The starting design is an 84-residue minibinder that lays its first two helices against a four helix bundle protein from Bacteroidota.

Target sequence: MENTGNRIVDISFEFALNVIKFTEMLEDQRIYRLADQLWRSGTSIGANIEEAQCAETRLDFIHKLKIAAKECEETSYWLKICRRHERYPFDESLWQQNEEIKRILSAIIGTSRRRLNNRNRKQ

Starting binder sequence: SSLSESDLRNLIFIIRFPFREVAEDGDMDEDDVEHMSEVFRDFLPDDDDFVDRIIDILREAMNSDDRMENEREIIRLLRDFYNQ

Folding the sequences together gives this model.
């Protein structure tokens, strides 16, 4: 896989590939509805992060990253179902990767949002 | 060291944002330092002395004419910590 030099872009792309692999395993076990949901949410994280790279404004950048963060929360929900269901497999590595992305997104969004708010207050 | 290679790369990536945002939006302030303190303590919950060193450099950067040197020092400290 090609390394872009942008950390969040690279790890979210790798995560998407790992989600696809895991959902293929779910499909092999005939767990189709969860696989479809997880596939969509898990791959949308990276897609929205890619869109953020094209943002023309700070507000657009924050908006795209917030969408990616919401997809991380949805992905967490589907992975929790895998963890709690008696017959579904659970992938601890995917859980940790999703948590890693959430932590990075939270840090970036927090920095950009604080700066926007501080500028408004100083006016 | 208690810091994984992945988290080293994550922290190096994250720390560039307050320095970049300062250049575009004015001086780094106490809110920025507090936010970064929370981020670093989340990544390094058992290493308060090391995190305190990082936070001291961020506070120096608030009043520095050469913020790029402060950023480079933090990155060097992170790499050294990882290699221990």
């Amino acid at each position: 896989m090609e390394n872009t030099g942008n950390r969040i872009v690279d790890i979210s792309f790798e995560f998407a590939l790992n989600v696809i692999k895991f959902t293929e395993m779910l499909e092999d076990q005939r767990i189709y509805r969860l696989a479809d949901q997880l596939w969509r949410s898990g791959t949308s994280i990276g897609a929205n992060i890619e869109e953020a790279q094209c943002a023309e404004t700070r507000l657009d950048f924050i908006h795209k990253l917030k969408i990616a963060a919401k997809e991380c929360e949805e992905t967490s929900y589907w992975l929790k179902i895998c963890r709690r269901h008696e017959r579904y497999p659970f992938d601890e590595s995917l859980w940790q990767q999703n948590e890693e992305i959430k932590r990075i997104l939270s840090a970036i969004i927090g920095t950009s949002r604080r700066r926007l708010n501080n500028r408004n207050r100083k006016q | 060291s208690s810091l994984s290679e992945s988290d080293l790369r994550n922290l190096i990536f994250i720390i560039r944002f307050p320095f970049r945002e300062v250049a575009e939006d004015g001086d780094m302030d106490e809110d920025d330092v507090e936010h970064m303190s929370e981020v670093f303590r989340d990544f390094l919950p058992d290493d308060d002395d090391f995190v305190d060193r990082i936070i001291d450099i961020l506070r120096e950067a608030m009043n520095s004419d050469d913020r790029m040197e402060n950023e480079r020092e933090i990155i060097r400290l992170l790499r050294d910590f990882y290699n221990q």

On binder helix 1, S6 and N10 hydrogen-bond to target R7 and E100, while F13, I14 and F17 cover a hydrophobic patch formed by target I8, F61, I104, A107 and I108. On helix 2, H35 rests against the target helix around G110. Binder D25, D32 and D42 form salt bridges with target arginines. All structures here are models, and every effect on binding reflects a computed assessment of the interface rather than an experiment.

## Design 1: E21K

The binder substitution E21K leaves computed binding about the same. Glutamate hydrogen-bonds to target S112 and R115, whereas lysine loses these bonds and brings a positive charge near R115. The bonds therefore appear dispensable, and the starting design remains the current lead.

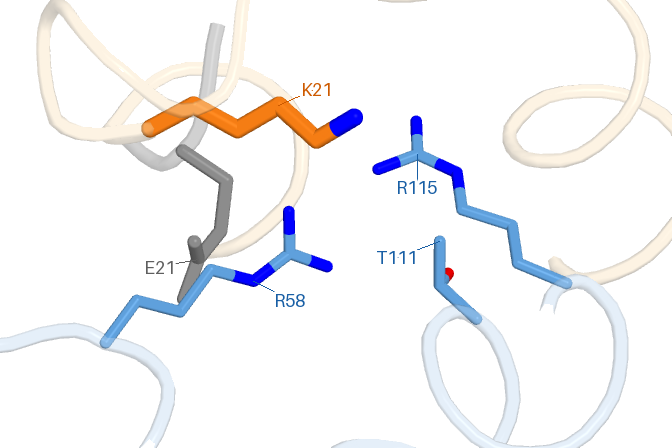
E21K near target R58, T111 and R115, with the old side chain gray, the new one orange and target residues blue. These views use one predicted model apiece and draw its polar contacts as dashes; a bond that most other predictions lack is treated as absent in the text.

## Design 2: R9Y, N10E, V39S

Together, R9Y, N10E and V39S are predicted to impair binding severely. In the lead, binder R9 lies against target R7, N10 bonds to target R7 and E100, and V39 covers target A107. The variant cannot be placed reliably, so repulsion between the new glutamate and target E100 is only one possible cause.

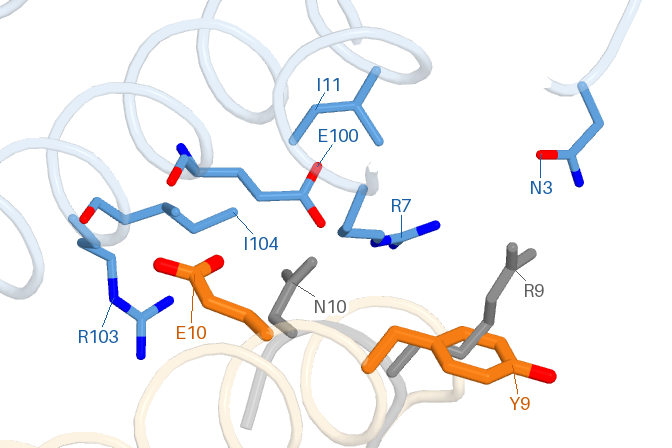
N10E and R9Y, overlaid on the earlier pose near target R7, E100 and I104.

## Design 3: R9Y, F17W, D25Q

Computed binding goes down sharply with R9Y, F17W and D25Q, and no dependable binding mode emerges. Tryptophan may be too large for the place F17 occupies against target F61 and I108, and glutamine cannot reproduce the salt bridges from D25 to target R58 and R119. Neither effect is isolated.

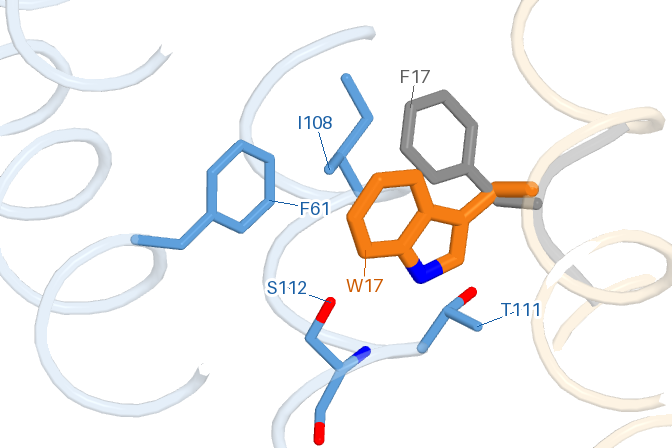
F17W, overlaid on the earlier pose near target F61, I108 and T111.

## Design 4: I14Y, E21D, M28W

The combination of I14Y, E21D and M28W is computed to be highly unfavorable, leaving the binder's position uncertain. In the lead, I14 fits against target I104 and A107, where a tyrosine ring might crowd the interface. The shorter acid at binder position 21 or the bulkier loop residue at 28 could also contribute.

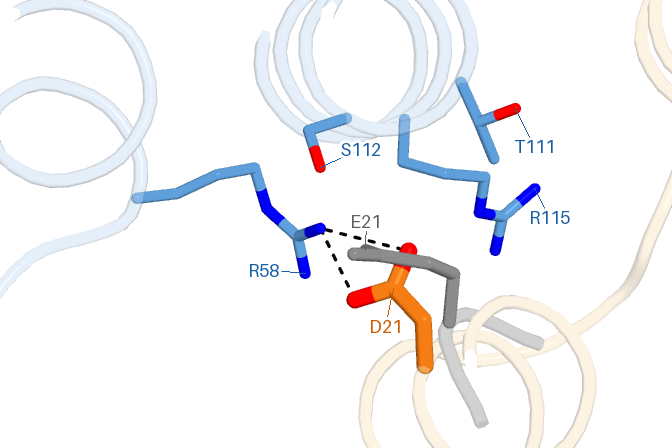
E21D beside target R58, S112 and R115.

## Design 5: H35P

With H35P alone, the modelled interface deteriorates. Proline still touches target T111 and R114, but loses histidine's contact with target G110 and its hydrogen bond to the backbone of target A107. The cost probably reflects these losses, along with proline's tendency to disrupt helices.

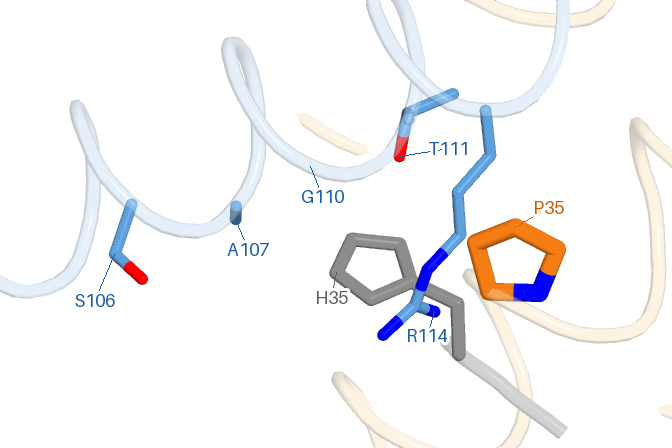
H35P opposite target A107, G110, T111 and R114.

## Design 6: E21Q, D29Q, F43Y

Introducing E21Q, D29Q and F43Y is predicted to improve binding. In the binder loop, Q29 forms a hydrogen bond to target N118, which aspartate only grazes, and D27 gains a backbone hydrogen bond with target R115. Binder Q21 trades its hydrogen bonds for packing against target R115, and Y43 retains the contact with target R103. Better loop contacts may explain the gain, although no single substitution can be credited. This design becomes the current lead.

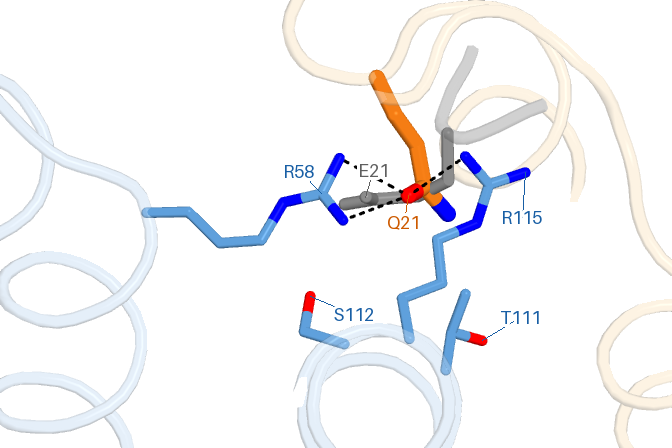
E21Q beside target R58, S112 and R115.

## Design 7: N10R, D25N, Q29S

The design carrying N10R, D25N and Q29S is far inferior by the score and has no trustworthy docked arrangement. Arginine would put a positive charge beside target R7, a hydrogen-bond partner of binder N10. The other substitutions remove the charge paired with target R58 and R119 and shorten the side chain that reaches target N118.

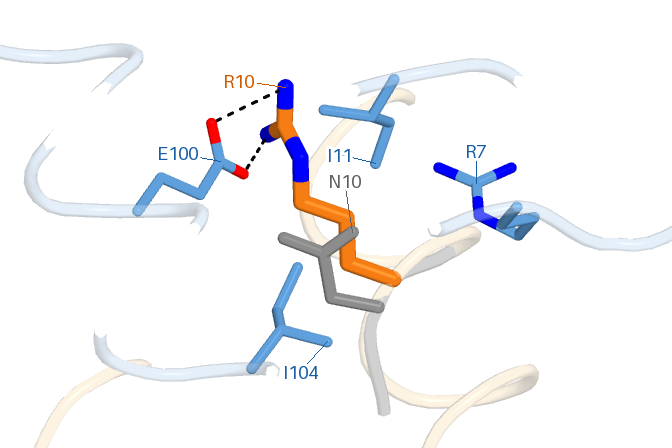
N10R near target R7, E100 and I104.

## Design 8: I14L

Computed binding goes down with I14L. Leucine keeps the contact with target A107 but loses target I104, and the bond between binder Q29 and target N118 also disappears. Because the two side chains are equal in size and similarly hydrophobic, the branching of isoleucine seems to matter here.

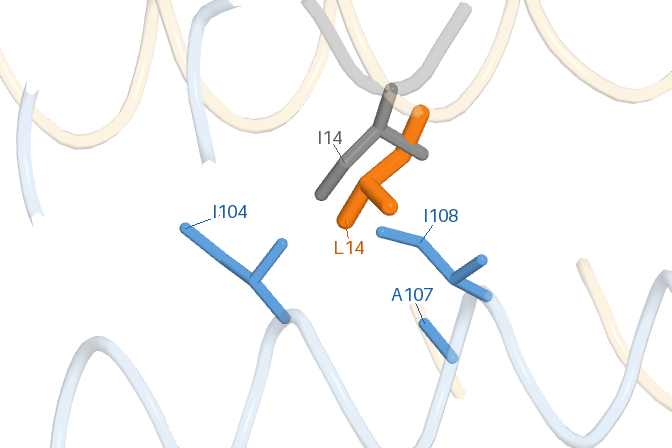
I14L against target I104, A107 and I108.

## Design 9: F13T, I14F, D42W

With F13T, I14F and D42W, the modelled interface deteriorates greatly. The binder shifts, bringing T13 to target F61 and F14 to target I108. Binder position 42 gives up its salt bridge to target R103, and the tryptophan settles on target R7, I8, I11 and I104, much of the surface formerly covered by F13. These new contacts apparently cannot replace the original hydrophobic fit.

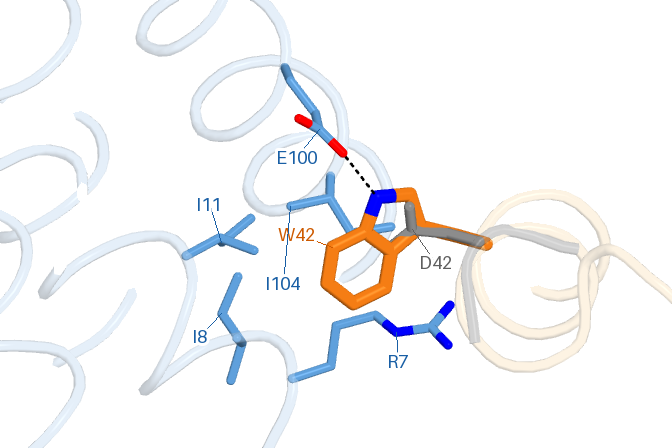
D42W near target R7, I8, E100 and I104, with the old binder overlaid on the new pose.

## Design 10: Q29R

Q29R has no appreciable effect on predicted binding, and the current lead is kept. Arginine loses the hydrogen bond to target N118 and sits near the like-charged target R115. This tolerance suggests that the bond alone does not account for the gain in design 6.

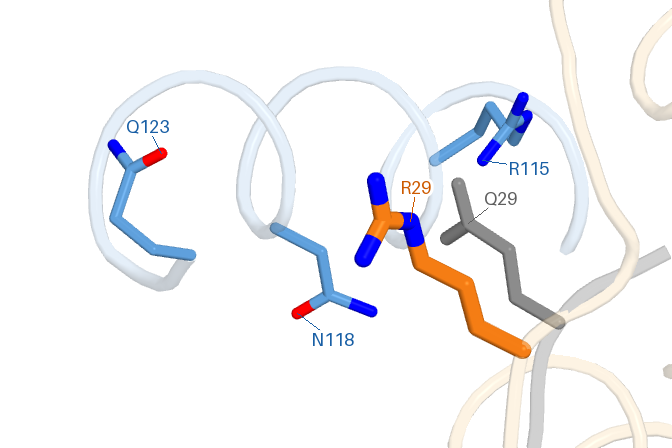
Q29R near target R115, N118 and Q123.

## Design 11: S6Y, D25Q, D32Q

S6Y, D25Q and D32Q are jointly computed to be very unfavorable, and the model finds no convincing placement. In the lead, S6 hydrogen-bonds to target R7 and E100, while the two aspartates pair with target R58, R119 and R115. Removing both charges plausibly weakens attraction to this basic surface, though tyrosine may add to the cost.

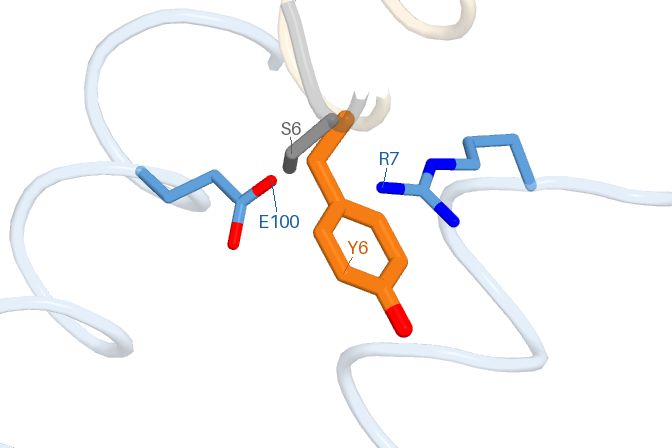
S6Y, overlaid on the earlier pose beside target R7 and E100.

## Design 12: R9E, Q21E, Q29T

Computed binding goes up with R9E, Q21E and Q29T. Binder E9 still lies against target R7, but without arginine's like charge. The restored E21 and the new T29 make only glancing contact in this model, while binder F17 gains contact with target T111. A more negative binder probably suits this arginine-rich face, although the contributions are not separated. All three substitutions pass into the current lead.

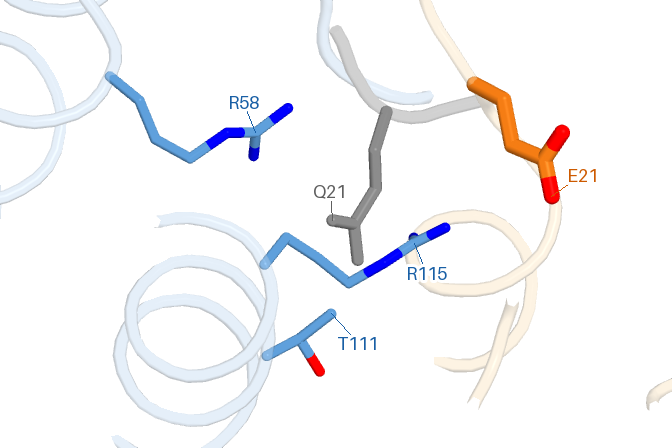
Q21E near target R58, T111 and R115.

## Design 13: E9Q, F13R, F17D

The set E9Q, F13R and F17D is predicted to impair binding drastically, with no reliable complex to inspect. The lead's two phenylalanines cover target I8, F61, I104 and I108. Charged replacements would be costly to bury there, which is the likeliest explanation.

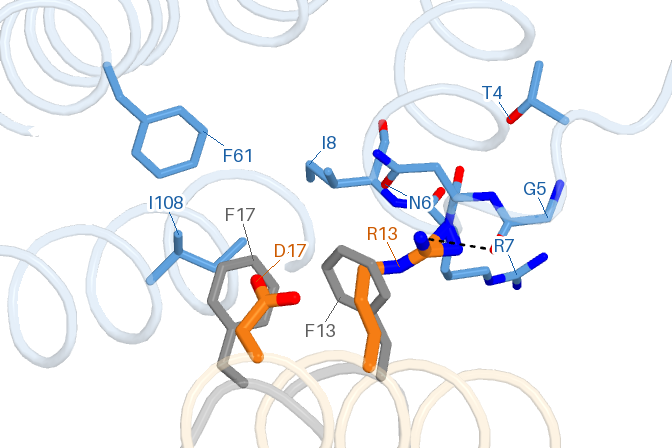
F13R and F17D near target R7, I8, F61 and I108.

## Design 14: P18F

With P18F, the modelled interface improves greatly. Both proline and phenylalanine contact target T111. Elsewhere, binder D42 gains a backbone hydrogen bond with target R103, and binder G26 loses one with target R115. These small differences do not explain so large a gain. Removing proline may regularize helix 1, and the ring may cover the threonine more fully. This design becomes the current lead.

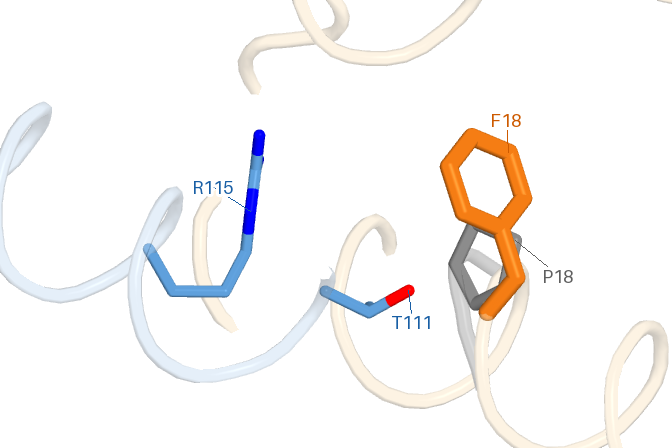
P18F beside target T111 and R115.

## Design 15: D7N, I14Q, H35Y

Combining D7N, I14Q and H35Y sends computed binding steeply down. Binder position 7 remains peripheral, and Y35 keeps histidine's packing while exchanging hydrogen bonds to the target backbone at A107 and T111 for one at S106. Binder Q14, however, scarcely reaches target I104 and A107. That lost hydrophobic contact is a plausible cause, consistent with design 8.

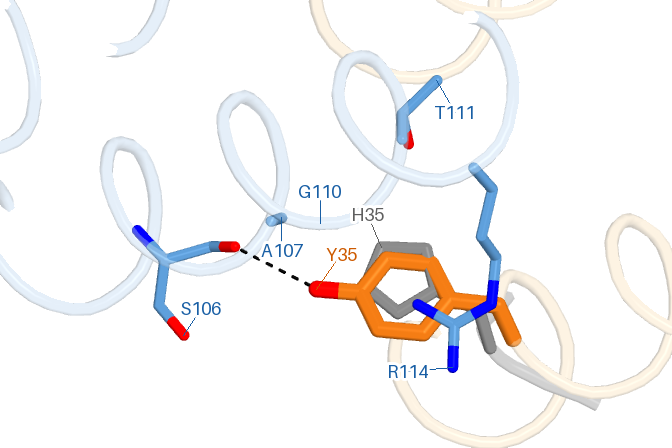
H35Y opposite target S106, A107, G110, T111 and R114.

## Design 16: Y43W

Y43W is computed to be roughly neutral and is not carried forward. Tryptophan keeps the contact with target R103 and extends to target I104, while binder D7 comes near the like-charged target E100. The effects may offset each other, or the extra packing may simply matter little.

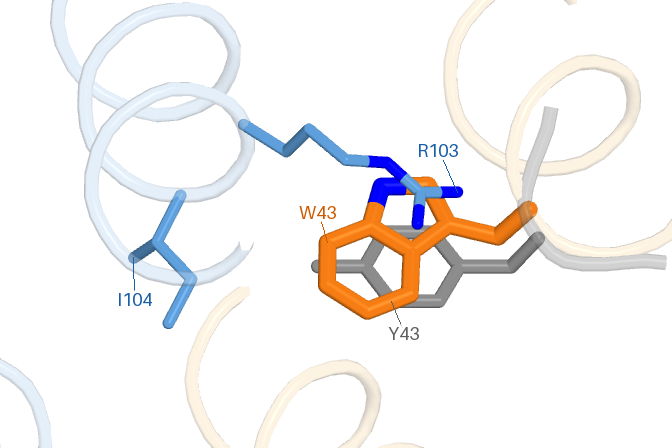
Y43W against target R103 and I104.

## Design 17: S6Y, D32E, Y43E

S6Y, D32E and Y43E give a design that is inferior by the score. Binder Y6 loses serine's side-chain hydrogen bonds to target R7 and E100. Binder E32 keeps the salt bridge to target R115 and adds a bond to target N118. Binder E43 pairs with target R103, but D42 loses its own bridge to that residue. The new acid thus seems merely to replace an existing interaction.

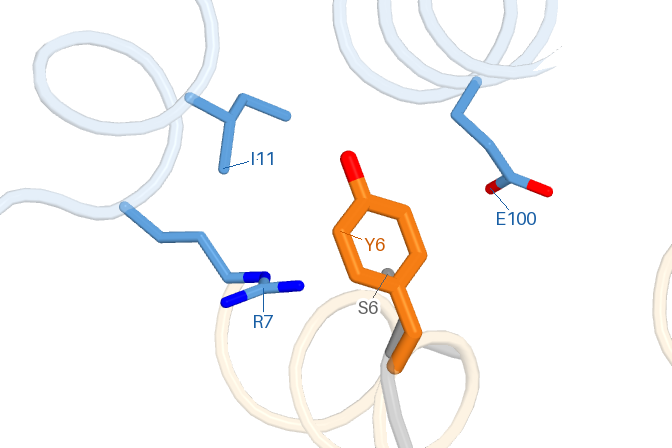
S6Y near target R7, I11 and E100.

## Design 18: N10R, D31Y, H35R

Together, N10R, D31Y and H35R are predicted to impair binding heavily, and the bound geometry is unresolved. In the lead, D31 hardly meets the target, whereas N10 and H35 are closely fitted hydrogen-bonding residues. Arginines at these two positions would add bulk and positive charge near target R7 and R114, probably disturbing both sites.

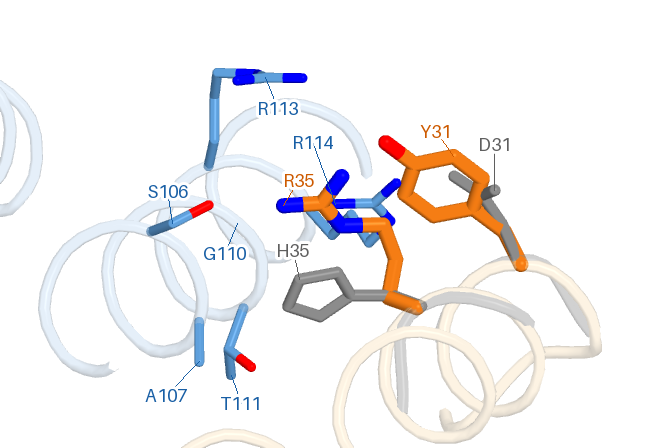
H35R and D31Y, overlaid on the earlier pose near target A107, G110, T111 and R114.

## The resulting binder

The best design overall is design 14, which is far superior to the start by the score. It carries R9E, P18F, D29T and F43Y, with position 21 back to its original glutamate.

Final binder sequence: SSLSESDLENLIFIIRFFFREVAEDGDMTEDDVEHMSEVFRDYLPDDDDFVDRIIDILREAMNSDDRMENEREIIRLLRDFYNQ

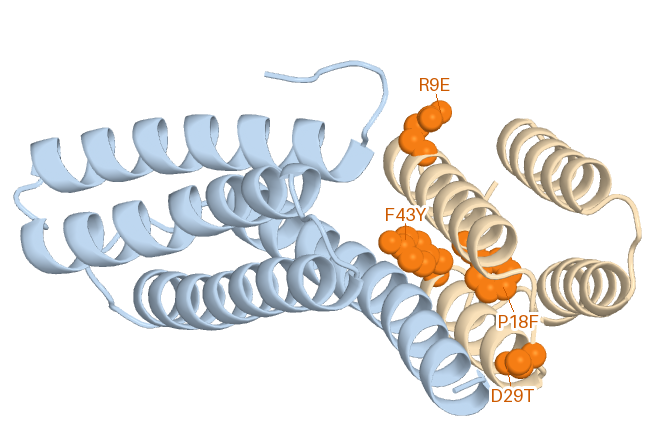
The final complex, with the target pale blue, the binder pale orange and side chains that differ from the start as orange spheres.

The predictions favor a hydrophobic stripe on binder helix 1: F13 over target I8, I104 and I108, I14 against target I104 and A107, F17 on target F61 and I108, and F18 on target T111. Single substitutions support isoleucine over leucine at position 14 and phenylalanine over proline at 18. The evidence for F13 and F17 comes from their contacts and from combined changes.

Around this stripe, the models favor compact polar residues at binder positions 6 and 10 to bond with target R7 and E100, and histidine at 35 to reach the target backbone near G110. Acidic side chains complement the basic rim, with binder E21 and E24 pairing with target R58, D25 and D32 with target R115, D27 with target K122, and D42 with target R103. Binder positions 21 and 29 tolerate varied polar residues, and 43 accommodates different aromatic rings.

The predictions argue against proline at binder positions 18 and 35. With less certainty, because the changes come in combinations, they also argue against polar or charged residues in the hydrophobic stripe, tyrosine at 6, a charged residue at 10, and loss of the acid at 25.